# Editing a minibinder against a bacterial nucleotidyltransferase substrate binding protein

The target is a bacterial nucleotidyltransferase substrate binding protein of the TIGR01987 family.

Target sequence: MKDLRLILWEIDKHLQRLLYAKEKIESWGELSPDFLKDNEKVETIDSFVLRFSKMQDSMGEKLFPQTLSSLGEEVRNKPFIDILNRLEQLELLDAKEWKKLRELRNLLTHTYPWEEEELIDNLREALKASERLKEIYEKFKEYLAKRGLPER

Starting binder: SIAREKVERLREEGYLDFYLRWRLRIWISYYESDSGSDSFYYYDYTEEEARLVEEAREILAELE

A model of the two together, with the target as the first chain:
């Protein structure tokens, strides 16, 4: 229970930073590789990519198994696919959608440094996907809250 | 090397050394982070990607 509270706090911070960066990027107009020639824009984009990655990592590595564990389910040594399928049975997420979010996170973080057009294309998709990521997280928080979790 | 040719193209298109240094550092950082055994989302790097990370380190050292 103490772990669940810390997990939610961590993800809340990632989401706050993610949305701040997202809003700034969207205020610049249509995305262009020319944004990568502006140091302040690069710093904002870096913040978005970092938080998009960290939020997903914290959700998958911590929130997802801890949600099941908080319901009394055994999760130790359970393959990630089994955790995802169980959460889908609980209607907390769509497993295929989560896999697509993970794929996009990997594309963003592992795009070669010299593929600036690909980076911008992936960023465009990640900006759209970040709204779904937020909605999935809020659904987990609502689900847990209705069950009185995290405990005081 | 192929990495050096790609970086030189970026310079020709107007990307400054601070951008190049930043991209290389971040990419190397994600390689180091995501190849760790503690990551639930472990990314399986190819041998080609690992070699390119080494080239990236060399290029980064030259861009001081």

All structures and binding outcomes here are computed predictions, and none comes from an experiment.

## Mutant 1

F40->Y, in a binder loop, was expected to leave affinity about unchanged, so the starting design remained the baseline. The phenylalanine lay against target G60, E61 and F80. The tyrosine kept F80 and leaned toward target R102, with no hydrogen bond for its added hydroxyl.

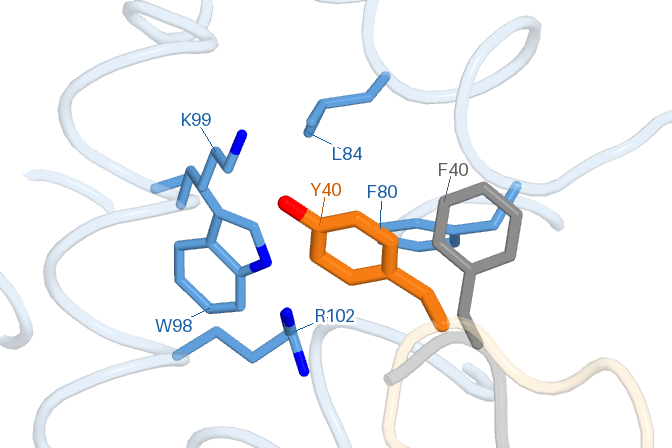
F40->Y near target F80 and R102, with the old side chain gray, the new one orange and target residues blue. The close-ups each come from a single predicted structure, whose polar contacts are dashed; only those that persist from model to model count as bonds in the text.

## Mutant 2

Pairing A3->T with F40->Y made little difference to predicted affinity, and neither was kept. In the binder's first helix, threonine touched target W114 just as alanine had. Y40 this time settled against target I81 and K99, hydrogen bonding to the lysine, which suggested a loosely held loop.

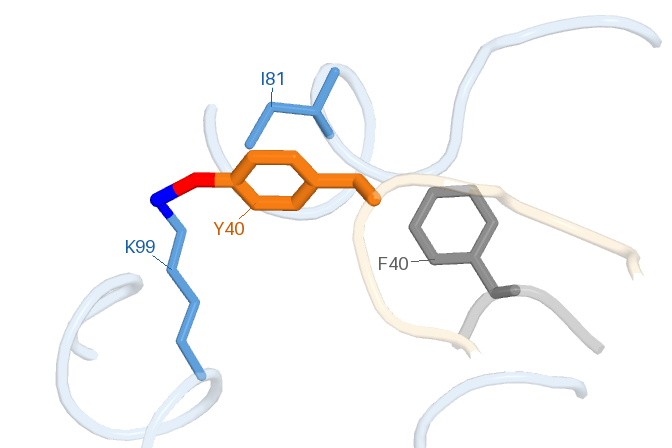
F40->Y with target I81 and K99.

## Mutant 3

R23->Q and Y30->R, both in the binder's second helix, were expected to reduce affinity and were dropped. R23 had hydrogen bonded to the backbone of target T111 and lain against P113, while Y30 covered target T109. Glutamine may have lacked the reach, but the mutant could not be docked reliably.

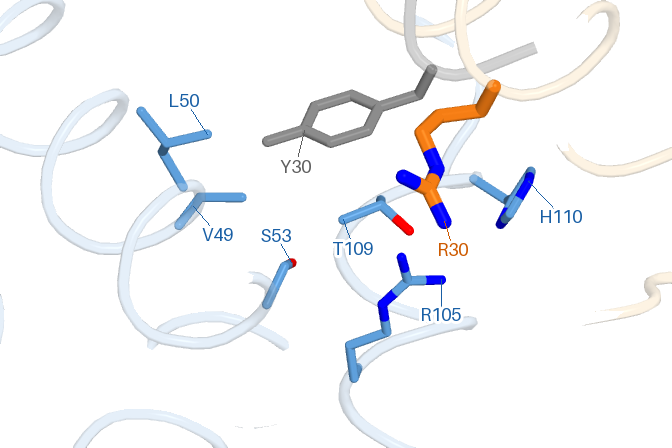
Y30->R with target S53, R105 and T109.

## Mutant 4

With F40->L, predicted affinity stayed level and the baseline stood. Leucine retained the contact with target F80 but gave up G60 and E61, so an aromatic ring seemed dispensable here.

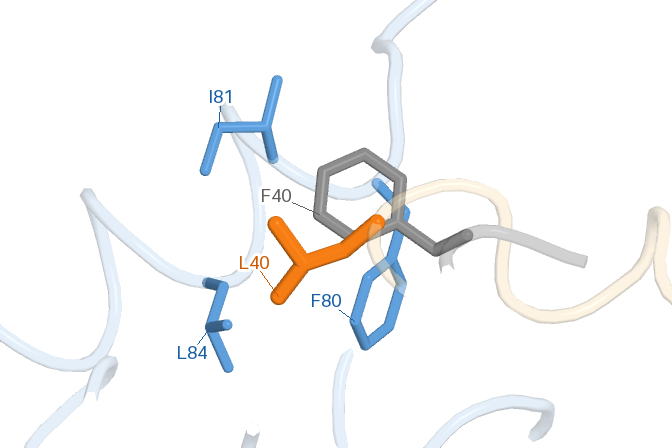
F40->L with target F80, I81 and L84.

## Mutant 5

L10->Y with L52->V was expected to reduce affinity and was discarded. These leucines, from the binder's first and third helices, both touched target W114, and L52 also met Y112. Enlarging one or shortening the other could have spoiled that fit, though the modelled complex was too uncertain to tell.

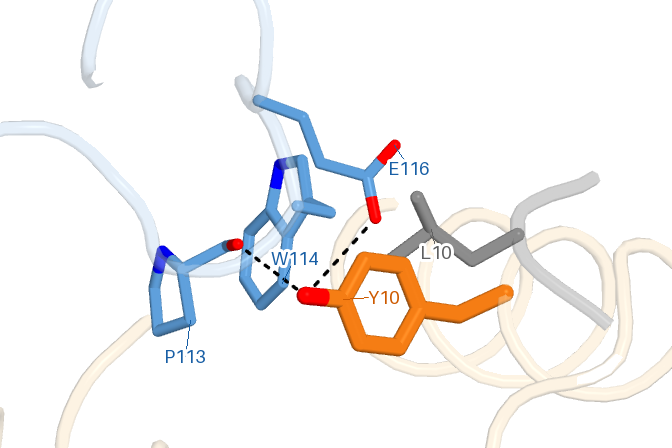
L10->Y with target P113, W114 and E116.

## Mutant 6

The loop edit Y41->E had no clear effect on predicted affinity and was not retained. Tyrosine had spread across target D57, G60, F80 and R102. Glutamate kept F80 and formed a salt bridge with R102, perhaps offsetting the lost ring.

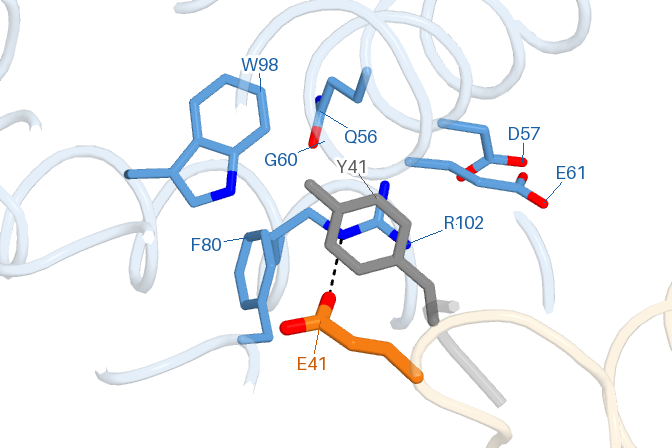
Y41->E with target D57, F80 and R102.

## Mutant 7

Together, R9->A, E13->A and R23->H were expected to reduce affinity, leaving the baseline in place. No dependable binding mode emerged. Alanine could supply neither R9's salt bridge to target E116 nor its hydrogen bond to the W114 backbone, and histidine may have fallen short of target T111. Any relief from removing E13's charge near target E116 was apparently insufficient.

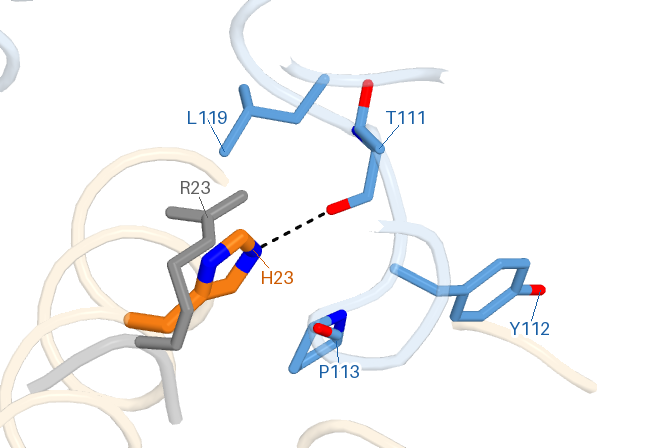
R23->H with target T111, P113 and L119.

## Mutant 8

L16->V and E49->D were expected to enhance affinity, and this mutant became the baseline. In the loop after the binder's first helix, L16 had no lasting partner, whereas valine nestled against target K37 and N39. In the third helix, aspartate only grazed target Y112, which glutamate had rested on. Nearby, binder Y19 gained a hydrogen bond to the target P113 backbone. Compact valine may have seated its loop better, but the edits were not separated.

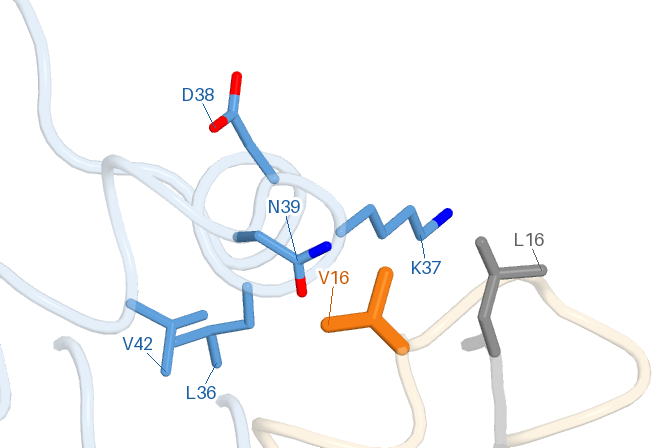
L16->V with target L36, K37 and N39.

## Mutant 9

Predicted affinity held steady with R9->Y and F18->N, and neither went forward. Tyrosine lost R9's links to target W114 and E116. In the second helix, asparagine traded F18's packing on target V42 and E43 for a hydrogen bond to N39. Either both positions were forgiving or the effects cancelled.

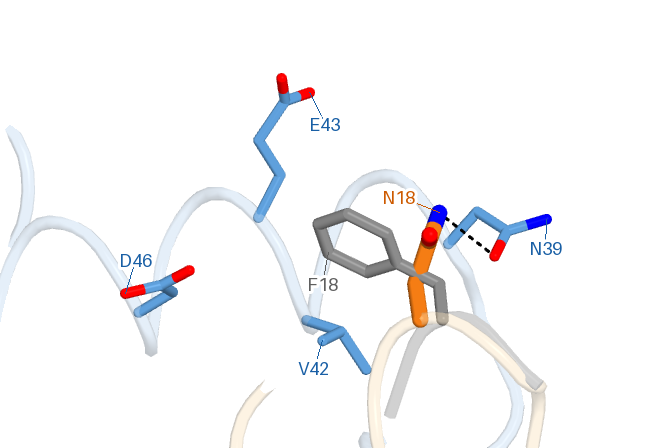
F18->N with target N39, V42 and E43.

## Mutant 10

The combination K6->G, Y30->A and F40->Y was expected to reduce affinity and was set aside. Glycine, which also tends to destabilize helices, nearly abolished K6's contact with target W114. Alanine touched target H110 but surrendered Y30's hydrogen bond to S53 and its packing on R105 and T109. Y40 reached target F80, where F40 had only brushed E61. Since F40->Y had been neutral alone, the truncations were the likelier cause.

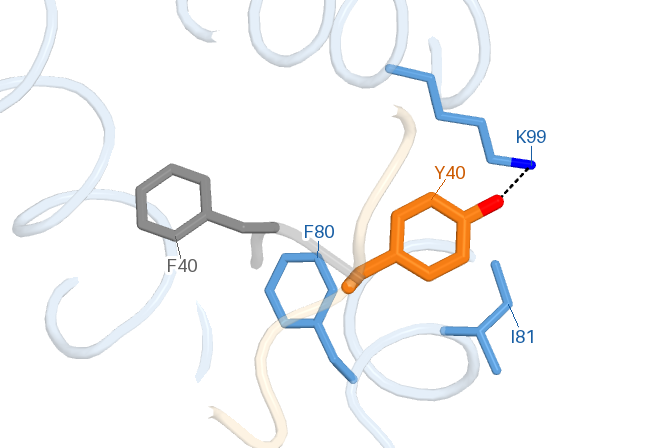
F40->Y with target F80, I81 and K99.

## Mutant 11

F18->A, F40->Y and Y42->S were expected to enhance affinity, and all entered the baseline. Alanine gave up F18's packing on target V42 and E43, Y40 merely skimmed target K99, and binder position 42 made no stable contact before or after. The side-chain contacts did not explain the gain. Shedding bulk may have let the backbone settle, since binder V16 and Y41 gained backbone hydrogen bonds to target L36 and N106, respectively.

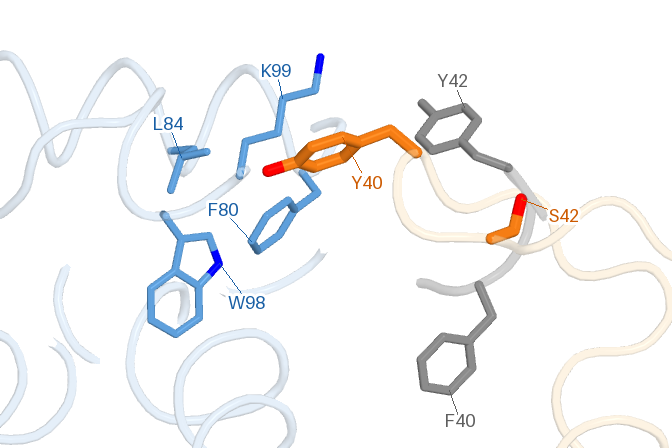
F40->Y and Y42->S with target F80, L84 and K99.

## Mutant 12

L10->F was expected to reduce affinity sharply and was rejected. Leucine had fitted against target P113 and W114, and with phenylalanine no credible complex was found. Together with the earlier mutant carrying tyrosine here, this suggested a space too tight for a rigid ring.

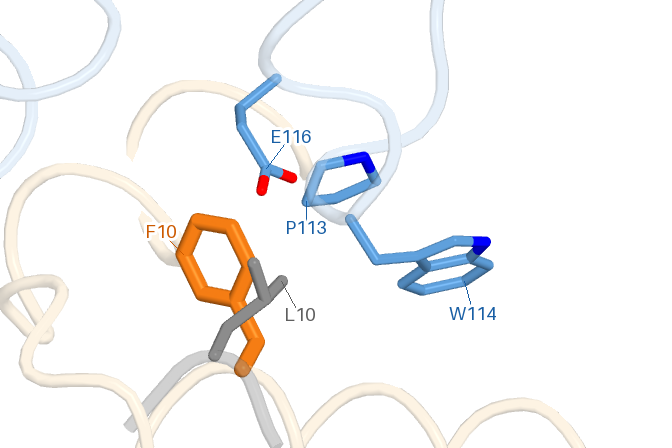
L10->F with target P113, W114 and E116.

## Mutant 13

A56->M, in the binder's third helix, was expected to enhance affinity and was carried forward. Alanine had made no regular contact, but methionine reached target Y112 and W114. Its long, flexible, sulfur-bearing side chain suits aromatic faces, and the added burial probably accounted for the gain.

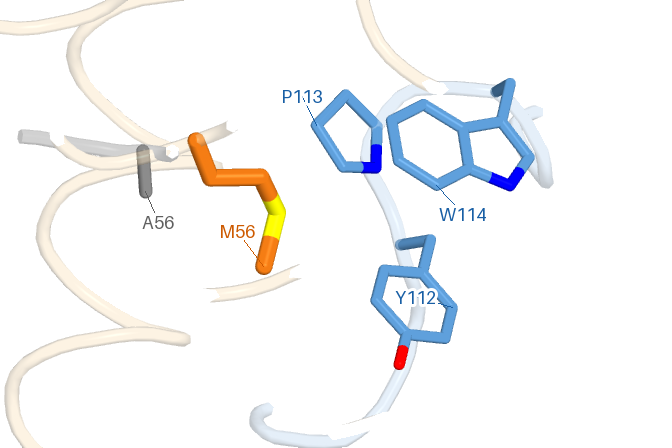
A56->M with target Y112, P113 and W114.

## Mutant 14

A large reduction in affinity was expected from E13->A, A18->L and Y19->I, so the baseline stayed. Y19 had spanned target L36, V42, P113 and L119 and hydrogen bonded to the P113 backbone, while isoleucine reached only V42 and E43. L18 also met target E43, and A13 exchanged a backbone bond to target K37 for contact with W114. The binder shifted, pulling its A3, K6 and V7 off that tryptophan. Losing the bridging tyrosine was a plausible, unisolated cause.

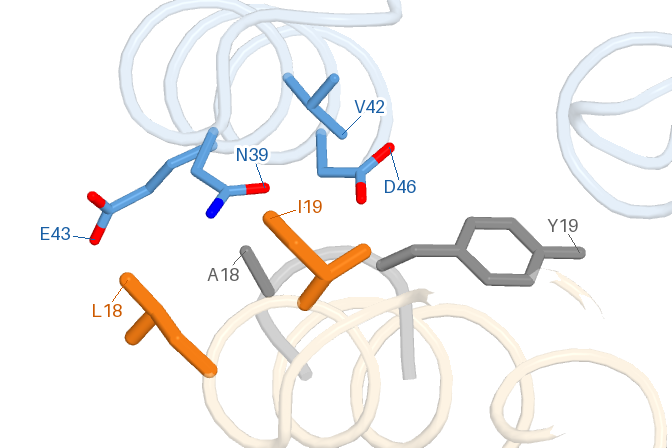
Y19->I and A18->L with target N39, V42 and E43.

## Mutant 15

L20->Q, Y41->R and L52->Y were expected to reduce affinity and were not adopted. Binder position 20 stayed at the fringe of target P113. Arginine left Y41's site on target K99, R102 and E103 to form salt bridges with D57 and E61, which brought it near the like-charged R105. Y52 added target W114 to the leucine's contact with Y112. Repulsion or crowding may have outweighed these new contacts.

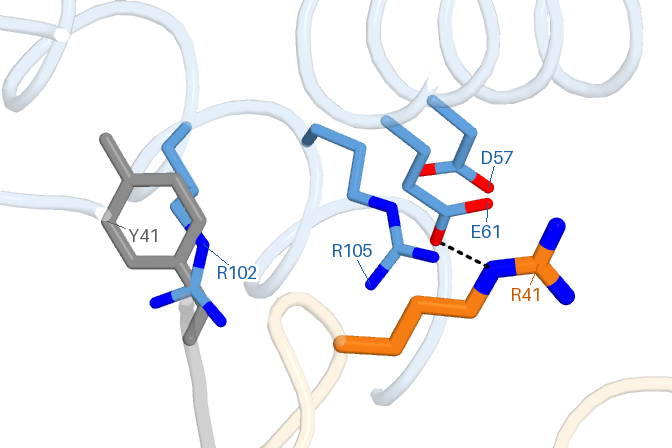
Y41->R with target D57, E61 and R105.

## Mutant 16

For Y15->N, the expectation was a steep reduction in affinity, and the tyrosine was kept. From the binder's first loop, its ring had covered target P33, L36, K37 and E116. Small, polar asparagine scarcely reached the target, and binder R9 lost its bonds to target W114 and E116. The ring therefore appeared to brace its neighbors as well as bury surface.

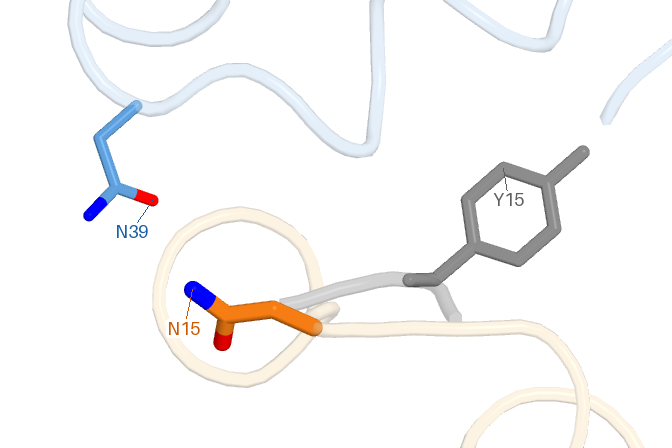
Y15->N with target N39.

## Mutant 17

V16->D was expected to reduce affinity greatly, so valine remained. It had rested on target K37 and N39 while its backbone hydrogen bonded to L36. Aspartate kept only a glancing contact with N39, and binder Y15 and Y19 lost some packing too. The cost of stripping water from a carboxylate probably unseated the loop, despite the nearby lysine.

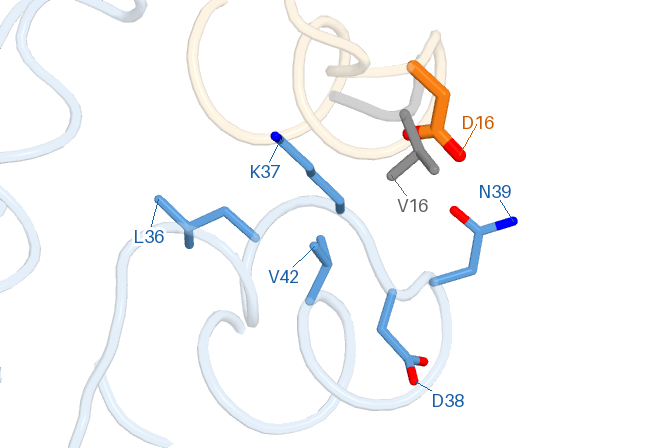
V16->D with target L36, K37 and N39.

## Mutant 18

The reversion Y40->F left predicted affinity essentially where it was, and the baseline kept Y40. Phenylalanine added target I81 and L84 to the tyrosine's contact with F80, but once again different packing here mattered little.

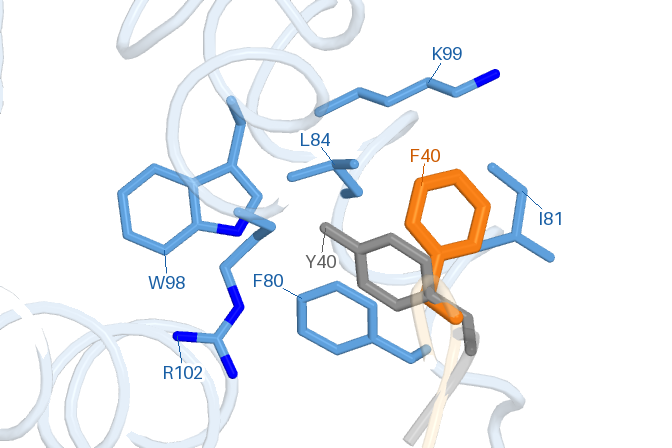
Y40->F with target F80, I81 and L84.

## Mutant 19

R23->M with D49->E was expected to reduce affinity, and both were dropped. Methionine preserved the packing on target P113 and L119 but could not replace arginine's hydrogen bonds to the L108 and T111 backbone. Glutamate lost the hydrogen bond that D49 made to target Y112 in this baseline. Either polar loss could have been responsible.

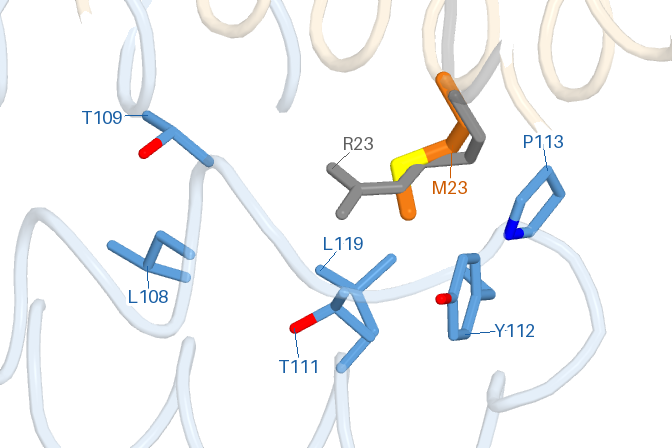
R23->M with target L108, T111, P113 and L119.

## What the predictions favor for this target

The best design was mutant 13, carrying L16->V, F18->A, F40->Y, Y42->S, E49->D and A56->M. Its predicted affinity was far better than that of the start, and its interface was modelled with confidence.

Final binder: SIAREKVERLREEGYVDAYLRWRLRIWISYYESDSGSDSYYSYDYTEEDARLVEEMREILAELE

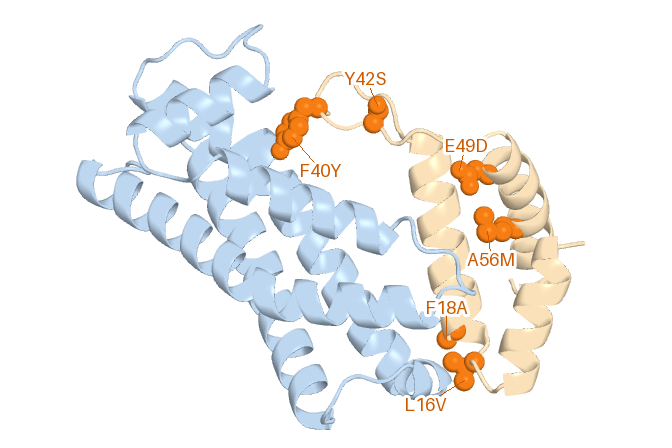
The final complex, with the target pale blue, the binder pale orange and side chains that differ from the start as orange spheres.

The predictions favored a binder that enclosed the target's H110 to W114 loop, with leucine at binder position 10 against P113 and W114, and methionine at 56 reaching Y112 and W114. At the adjoining target patch around L36 and K37, they favored a broad ring at binder position 15 and a compact nonpolar side chain at 16. Single edits supported each of these choices.

Evidence from combined edits also favored binder Y19 bridging those two regions, R23 donating hydrogen bonds to the target backbone, Y30 reaching target S53 and T109, and a short acid at 49 beside target Y112. Alanine at binder position 18 and serine at 42 appeared sufficient. The binder loop near target F80 was permissive, accepting phenylalanine, tyrosine or leucine at 40 and glutamate at 41.

The clearest things to avoid in the binder were an aromatic ring at 10, a small polar residue at 15 and a carboxylate at 16. Every mutant that replaced Y19, R23 or Y30 also had lower predicted affinity, although each carried other edits.